# Swapping side chains on a minibinder for an Abyssibacter Hpt domain

The target was an Hpt domain-containing protein from Abyssibacter, possibly just one domain of it, and the starting design was a 91-residue minibinder. The structures and binding effects described here, however plausible, were computed rather than measured.

Target sequence: MNQQPACDLVALQELLGDASVVQEICRLFLSSSSEARAGMEHHAQTGDDRAFAREAHKLKGICGNVQAIRLRGICEELELSSESLPSRWTRLQPALDRELTLVRGLIKSTVGN

Starting design: MSVEIREFPNGEVSEEVRELAEKFLKEFEENPSKEVVERAKEEFEKLDEENDINVNGEEEIDGEIRTIITAGDPIKNGELSGLMIFRYPLQ

Co-folded model of the target and the binder:
Amino acid sequence: MNQQPACDLVALQELLGDASVVQEICRLFLSSSSEARAGMEHHAQTGDDRAFAREAHKLKGICGNVQAIRLRGICEELELSSESLPSRWTRLQPALDRELTLVRGLIKSTVGN
Amino acid sequence: MSVEIREFPNGEVSEEVRELAEKFLKEFEENPSKEVVERAKEEFEKLDEENDINVNGEEEIDGEIRTIITAGDPIKNGELSGLMIFRYPLQ
């Protein structure tokens, strides 16, 4: 039984037509996602709603670039929800971390970490 | 070092975004430097609210820094409208 992958790098290759550019985007995802995740946790702790939303927006964008549809949706909700920052972080962080782990795993197997 | 711009067939890059990309493509070709890239990042971030601009961080790959700026949202709109890649040395 086939499962929808956490990210669709075949679709990315078809869009870009250049394996070296796909590799560059994938490697950038690994560092950028780590930075964004750490930033979101920091801003959730300090209560800086605007900075939190900026980090979620950044992660949302790079998730789109690697075709990580589910992870992107979680980032979008973290960015745009009217729910308080502590509440939405508590509610969505487990799903964010689960999907981020899946996406990073696929990407690492592709770029040969 | 290099700079690359791509526009995708099913997305439309606004004239404002295209003009900014052309400006920094020319500036980087004349002076490939981190300073030019940092200015590009700042100017593209100003356009973000209307254009779904994402400045994807920096990563060292094979002795060169990569900075990727994208316009568009392939999930929301079904397509990425454009991307710009800077590749420049660390030092």

The binder laid its strands across the target's helices. In the middle, its I61, I68 and I85 covered a stretch formed by the target's V21, E24, I25, R27 and L28, while its R66 and R87 both made salt bridges to E24. On one flank, binder F8 and L80 met the target's L15/L16 patch, and binder R6 paired with target D18. On the other, a binder loop carrying D73 and I75 reached target I69 and R72.

## N54->T

Carrying N54->T, the binder was predicted to hold the target more tightly than the starting design did. On the binder's second strand, asparagine had rested against target G61, and threonine reached I62 as well. Nearby, binder N56 gained hydrogen bonds to target S32 and N65. Threonine suits strands, and its methyl group may have fitted this shallow surface better. This variant became the current lead.

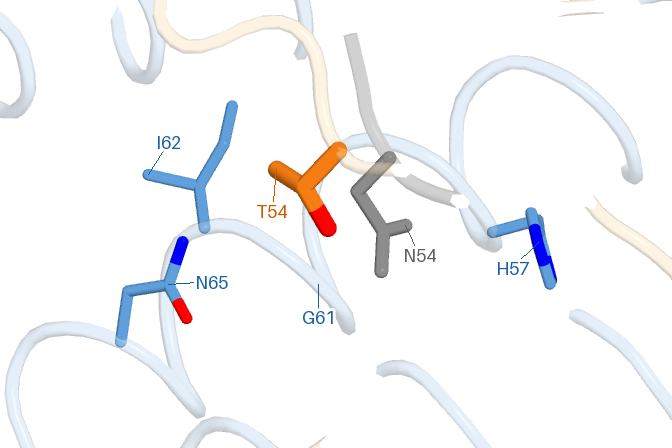
N54->T beside target H57, G61, I62 and N65, with the old side chain in gray, the new one in orange and target residues in blue. The close-ups each come from a single predicted structure, whose polar contacts are dashed; the description keeps to bonds found in a majority of the models.

## R66->V

The model's output for R66->V was greatly improved binding. Arginine, on the fourth strand, had leaned on target E24 and formed a salt bridge with it, whereas valine kept only the packing. With binder R87 already paired to E24, a compact, strand-friendly residue was perhaps worth more than another long, flexible cation. The swap joined N54->T in the current lead.

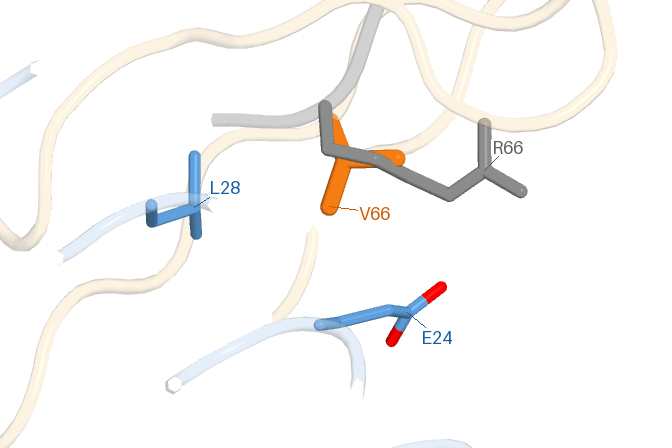
R66->V with target E24 and L28.

## V55->I

Computed binding for V55->I was essentially unaltered. Valine on the second strand only grazed target I62, and isoleucine did the same, so the extra carbon apparently found little to do. The current lead kept valine.

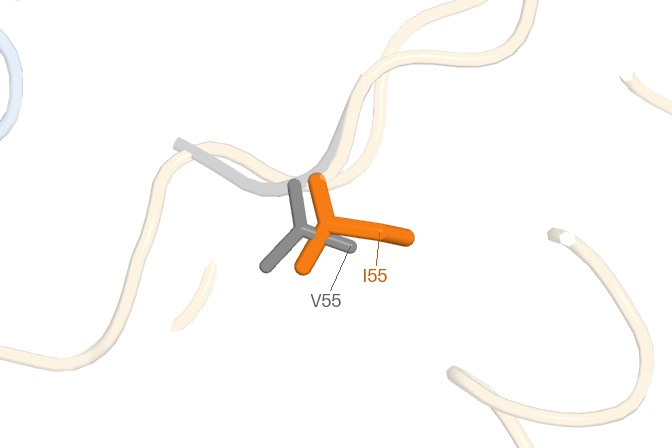
V55->I, with no target residue near enough to draw.

## D73->Q

The predicted effect of D73->Q was reduced target engagement relative to the current lead. The loop aspartate had formed a salt bridge with target R72, but neutral glutamine found no lasting contact. The negative charge seemed to matter here, and aspartate stayed.

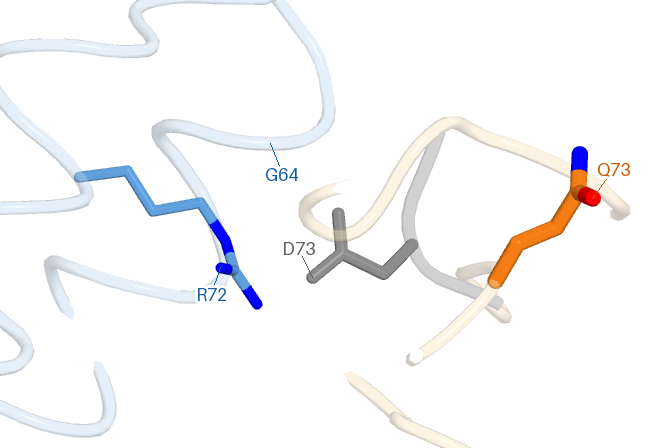
D73->Q with target G64 and R72.

## V66->K

The V66->K swap sharply reduced predicted affinity. Lysine lay against target E24, as valine had, and restored a salt bridge to it. Both long, positive residues at this position had now fared far worse than valine, suggesting that the ion pair did not repay the cost of ordering and partly desolvating them. Valine was retained.

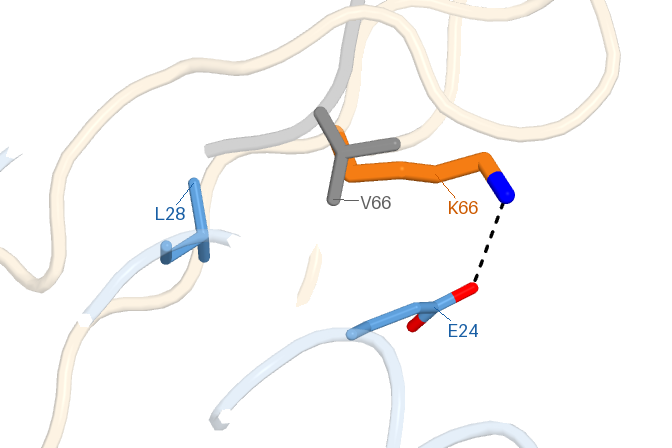
V66->K with target E24 and L28.

## L83->G

With L83->G, the binder formed a much weaker modelled interaction than the current lead. This fifth-strand leucine had only brushed target L16, and glycine made no stable contact. The losses spread: binder R6 gave up its hydrogen bond to the L16 backbone, while binder V66 and T70 lost their packing against target E24 and N65, respectively. Leucine probably supported the sheet that positioned those residues, and it stayed.

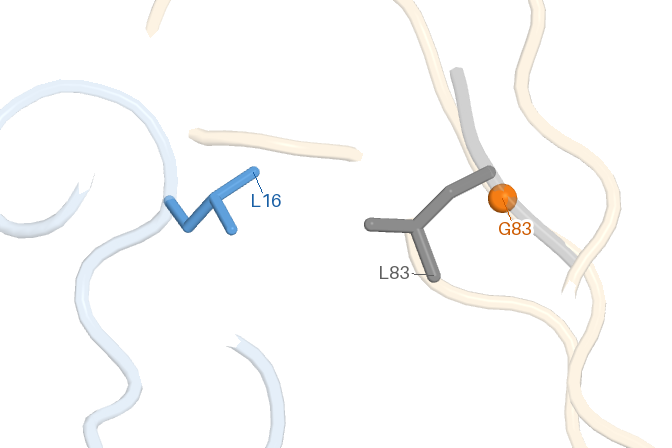
L83->G with target L16.

## I75->R

For I75->R, the model returned roughly unchanged binding. The loop isoleucine had nestled against target G64, I69 and R72, whereas arginine had no consistent partner. The binder shifted, its D73 lost the salt bridge to R72, and its N77 picked up contacts with target Q67, I69 and R72. Those gains may have offset the losses. The swap was not carried forward.

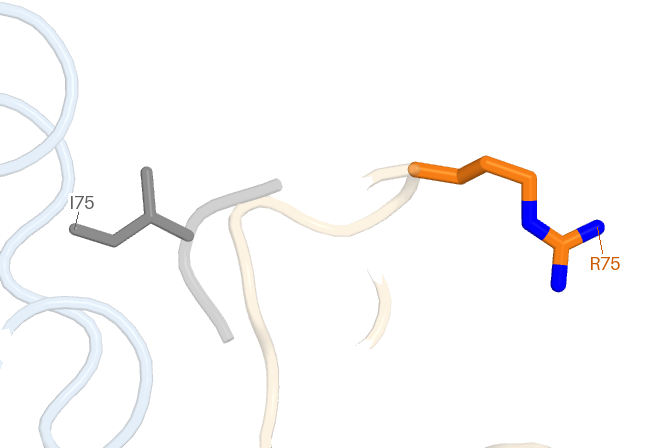
I75->R, with the old binder laid onto the new pose and no target residue near enough to draw.

## D48->T

Binding was computed to be weaker for D48->T. From the binder's second helix, aspartate had touched target H57 and hydrogen-bonded to it. Threonine sustained neither contact, plausibly because its hydroxyl has less reach than the carboxylate and no charge. The current lead kept D48.

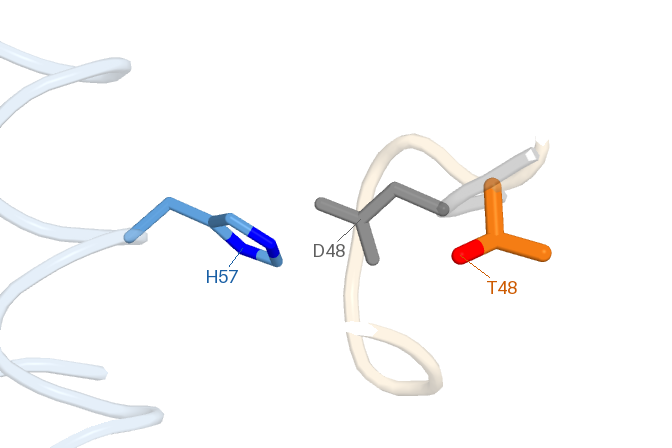
D48->T with target H57.

## F8->I

The effect of F8->I was lower predicted engagement than in the current lead. Phenylalanine on the first strand had spanned target L15 and L16, but isoleucine reached only L15. Binder R6 also lost its hydrogen bond to the L16 backbone, so the broad ring may have helped seat this edge of the sheet. Phenylalanine remained.

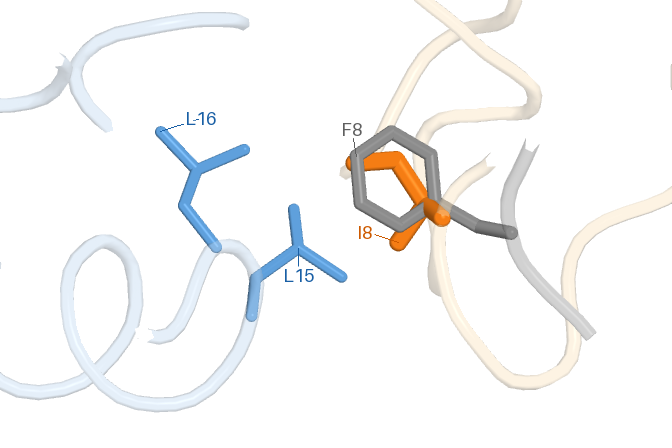
F8->I with target L15 and L16.

## T70->A

The T70->A swap cut expected affinity by a large margin. Threonine on the fourth strand had both pressed against target N65 and hydrogen-bonded to it, while alanine, with no hydroxyl, hardly reached it. The adjoining binder loop also lost the D73 salt bridge and some I75 packing, which suggests that threonine helped anchor the region. The variant was dropped.

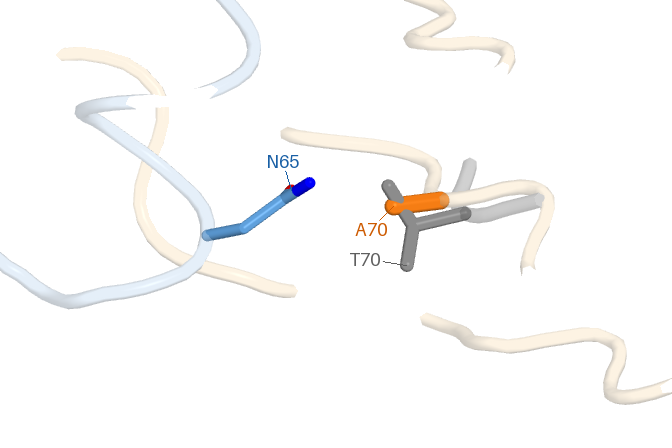
T70->A with target N65.

## I61->F

Carrying I61->F, the binder made a weaker predicted interaction than the current lead. Both side chains lay against target E24 and R27 from the third strand. Binder I75 lost touch with target G64, but that had also happened with the neutral V55->I, so the contacts did not explain the result. Isoleucine stayed.

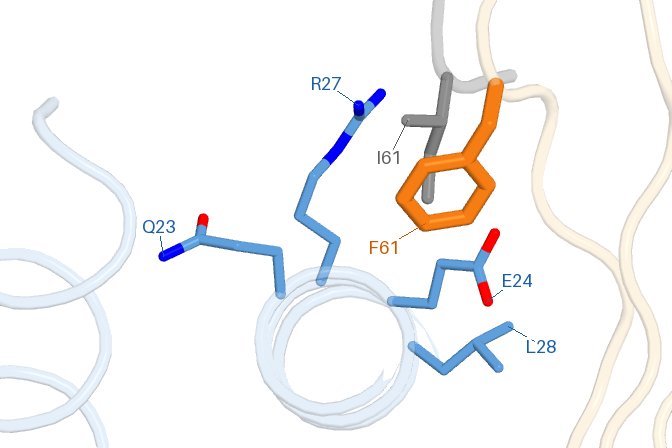
I61->F with target Q23, E24, R27 and L28.

## G57->Y

Model output for G57->Y showed severely impaired binding. The loop glycine had used its backbone to hydrogen-bond to target S32. Tyrosine lost that bond and merely skimmed target L28 and S32, and binder I61 came away from target E24. The close approach probably depended on glycine's small size or backbone freedom, and the current lead kept it.

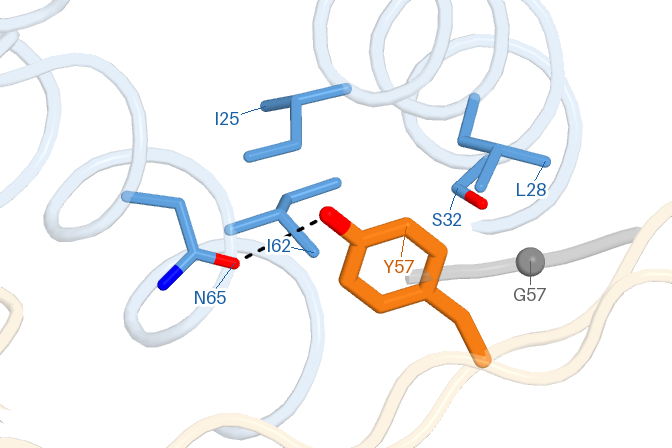
G57->Y with target I25, L28, S32, I62 and N65.

## D73->W

Computed binding for D73->W was far weaker. Tryptophan traded the salt bridge for glancing contact with target G61, G64 and R72, and binder I75 lost its hold on R72. As with glutamine, the charge was gone, and the added bulk may have disturbed the loop too. Aspartate was again retained.

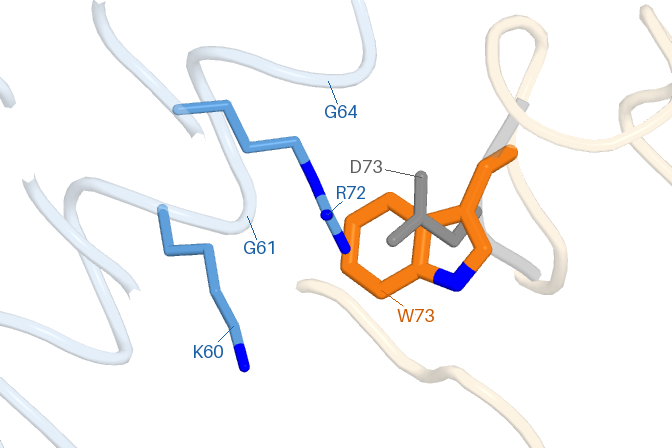
D73->W with target K60, G61, G64 and R72.

## E59->I

Relative to the current lead, E59->I reduced modelled target engagement. Glutamate on the third strand had rested on target L28 and hydrogen-bonded to S31. Isoleucine touched target E24, R27 and L28 but could not make that bond. Wider contact apparently failed to replace the polar one, so the swap was set aside.

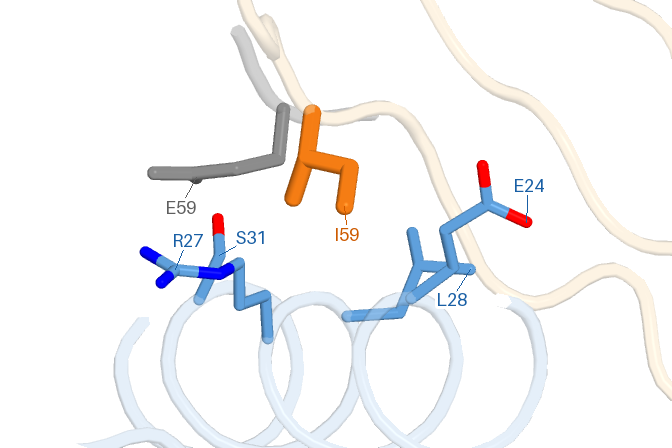
E59->I with target E24, R27, L28 and S31.

## I68->N

The I68->N swap greatly lowered predicted affinity. From the fourth strand, isoleucine had fitted against target E24, I25 and L28, while asparagine barely reached the latter two. A polar amide was probably a poor match for this largely hydrophobic center of the interface. The current lead kept isoleucine.

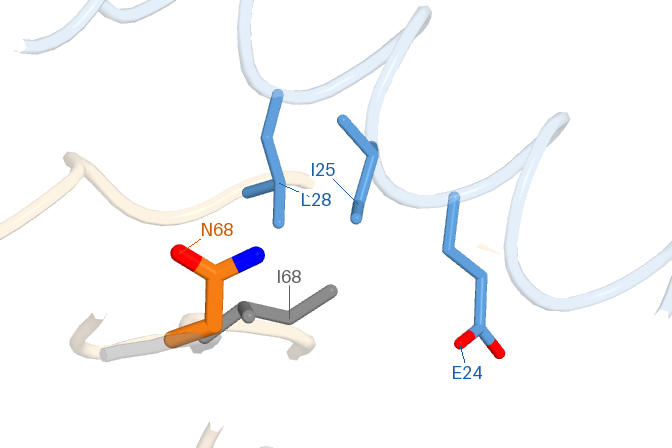
I68->N with target E24, I25 and L28.

## L80->N

With L80->N, the binder's predicted interaction was much weaker than the current lead's. The loop leucine had sat against target L15, and asparagine held no lasting contact. Binder P9 and L83 gained packing on target L15 and L16, but binder E4 came close to the like-charged target D18. The patch seemed to need a nonpolar partner at position 80, and the variant was dropped.

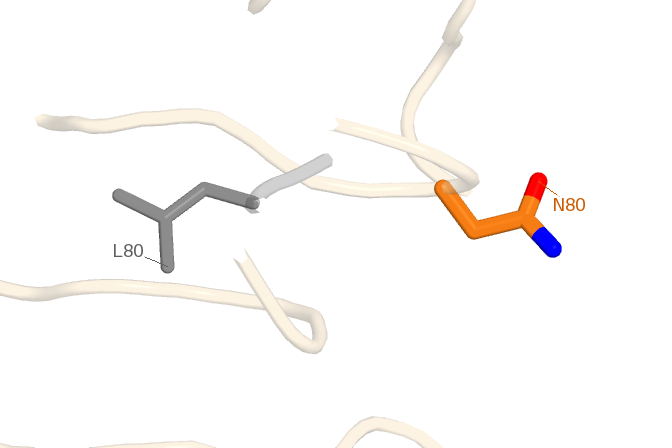
L80->N, with the old binder laid onto the new pose and no target residue near enough to draw.

## L80->F

For L80->F, the model reported improved binding. Where leucine had met only target L15, phenylalanine reached L12, L15, L16 and N65, although binder V66 lost its packing against target E24. In keeping with the asparagine result, a larger nonpolar surface appeared to suit this leucine cluster. The variant became the current lead.

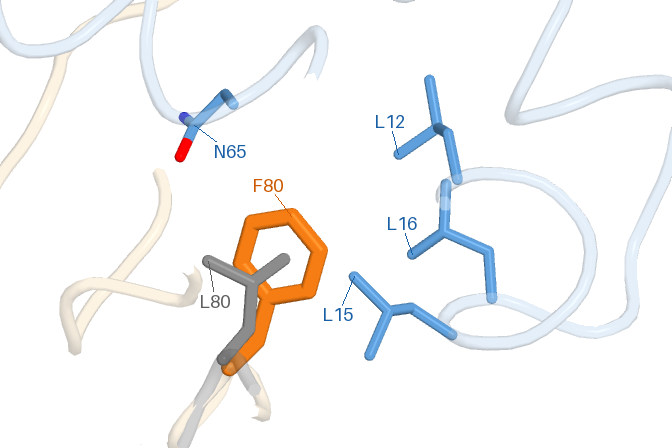
L80->F with target L12, L15, L16 and N65.

## N54->T + R66->V + L80->F

The best design overall combined N54->T + R66->V + L80->F. It was predicted to bind far better than the starting design, and its interface was modelled with confidence.

Final design: MSVEIREFPNGEVSEEVRELAEKFLKEFEENPSKEVVERAKEEFEKLDEENDITVNGEEEIDGEIVTIITAGDPIKNGEFSGLMIFRYPLQ

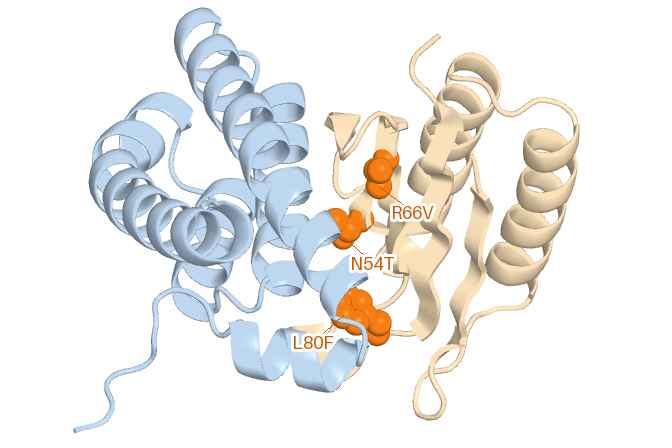
The whole final complex, with the target in pale blue, the binder in pale orange and the side chains changed from the start as orange spheres.

## What this target wants from a binder

The predictions favored nonpolar side chains over two target patches. Around target I25 and L28, that meant isoleucine at binder position 68, with isoleucine also preferred to phenylalanine at nearby 61. At the target's L12, L15 and L16 cluster, it meant phenylalanine at binder positions 8 and 80. Compact, branched residues did best at strand positions 54 and 66.

Around that packing, the predictions favored specific polar pairs: binder D48 with target H57, binder E59 with target S31, binder T70 with target N65, and binder D73 with target R72. Glycine at binder position 57 kept a backbone bond to target S32. Binder R6, N56, I85 and R87 also contacted the target in the final model, but were never varied.

The changes to avoid, by these predictions, were asparagine at the hydrophobic positions 68 and 80, bulky rings at 57 and 73, and glycine at 83, where leucine mattered despite scant contact. Long, positive side chains at 66 were also disfavored, even though they formed a salt bridge.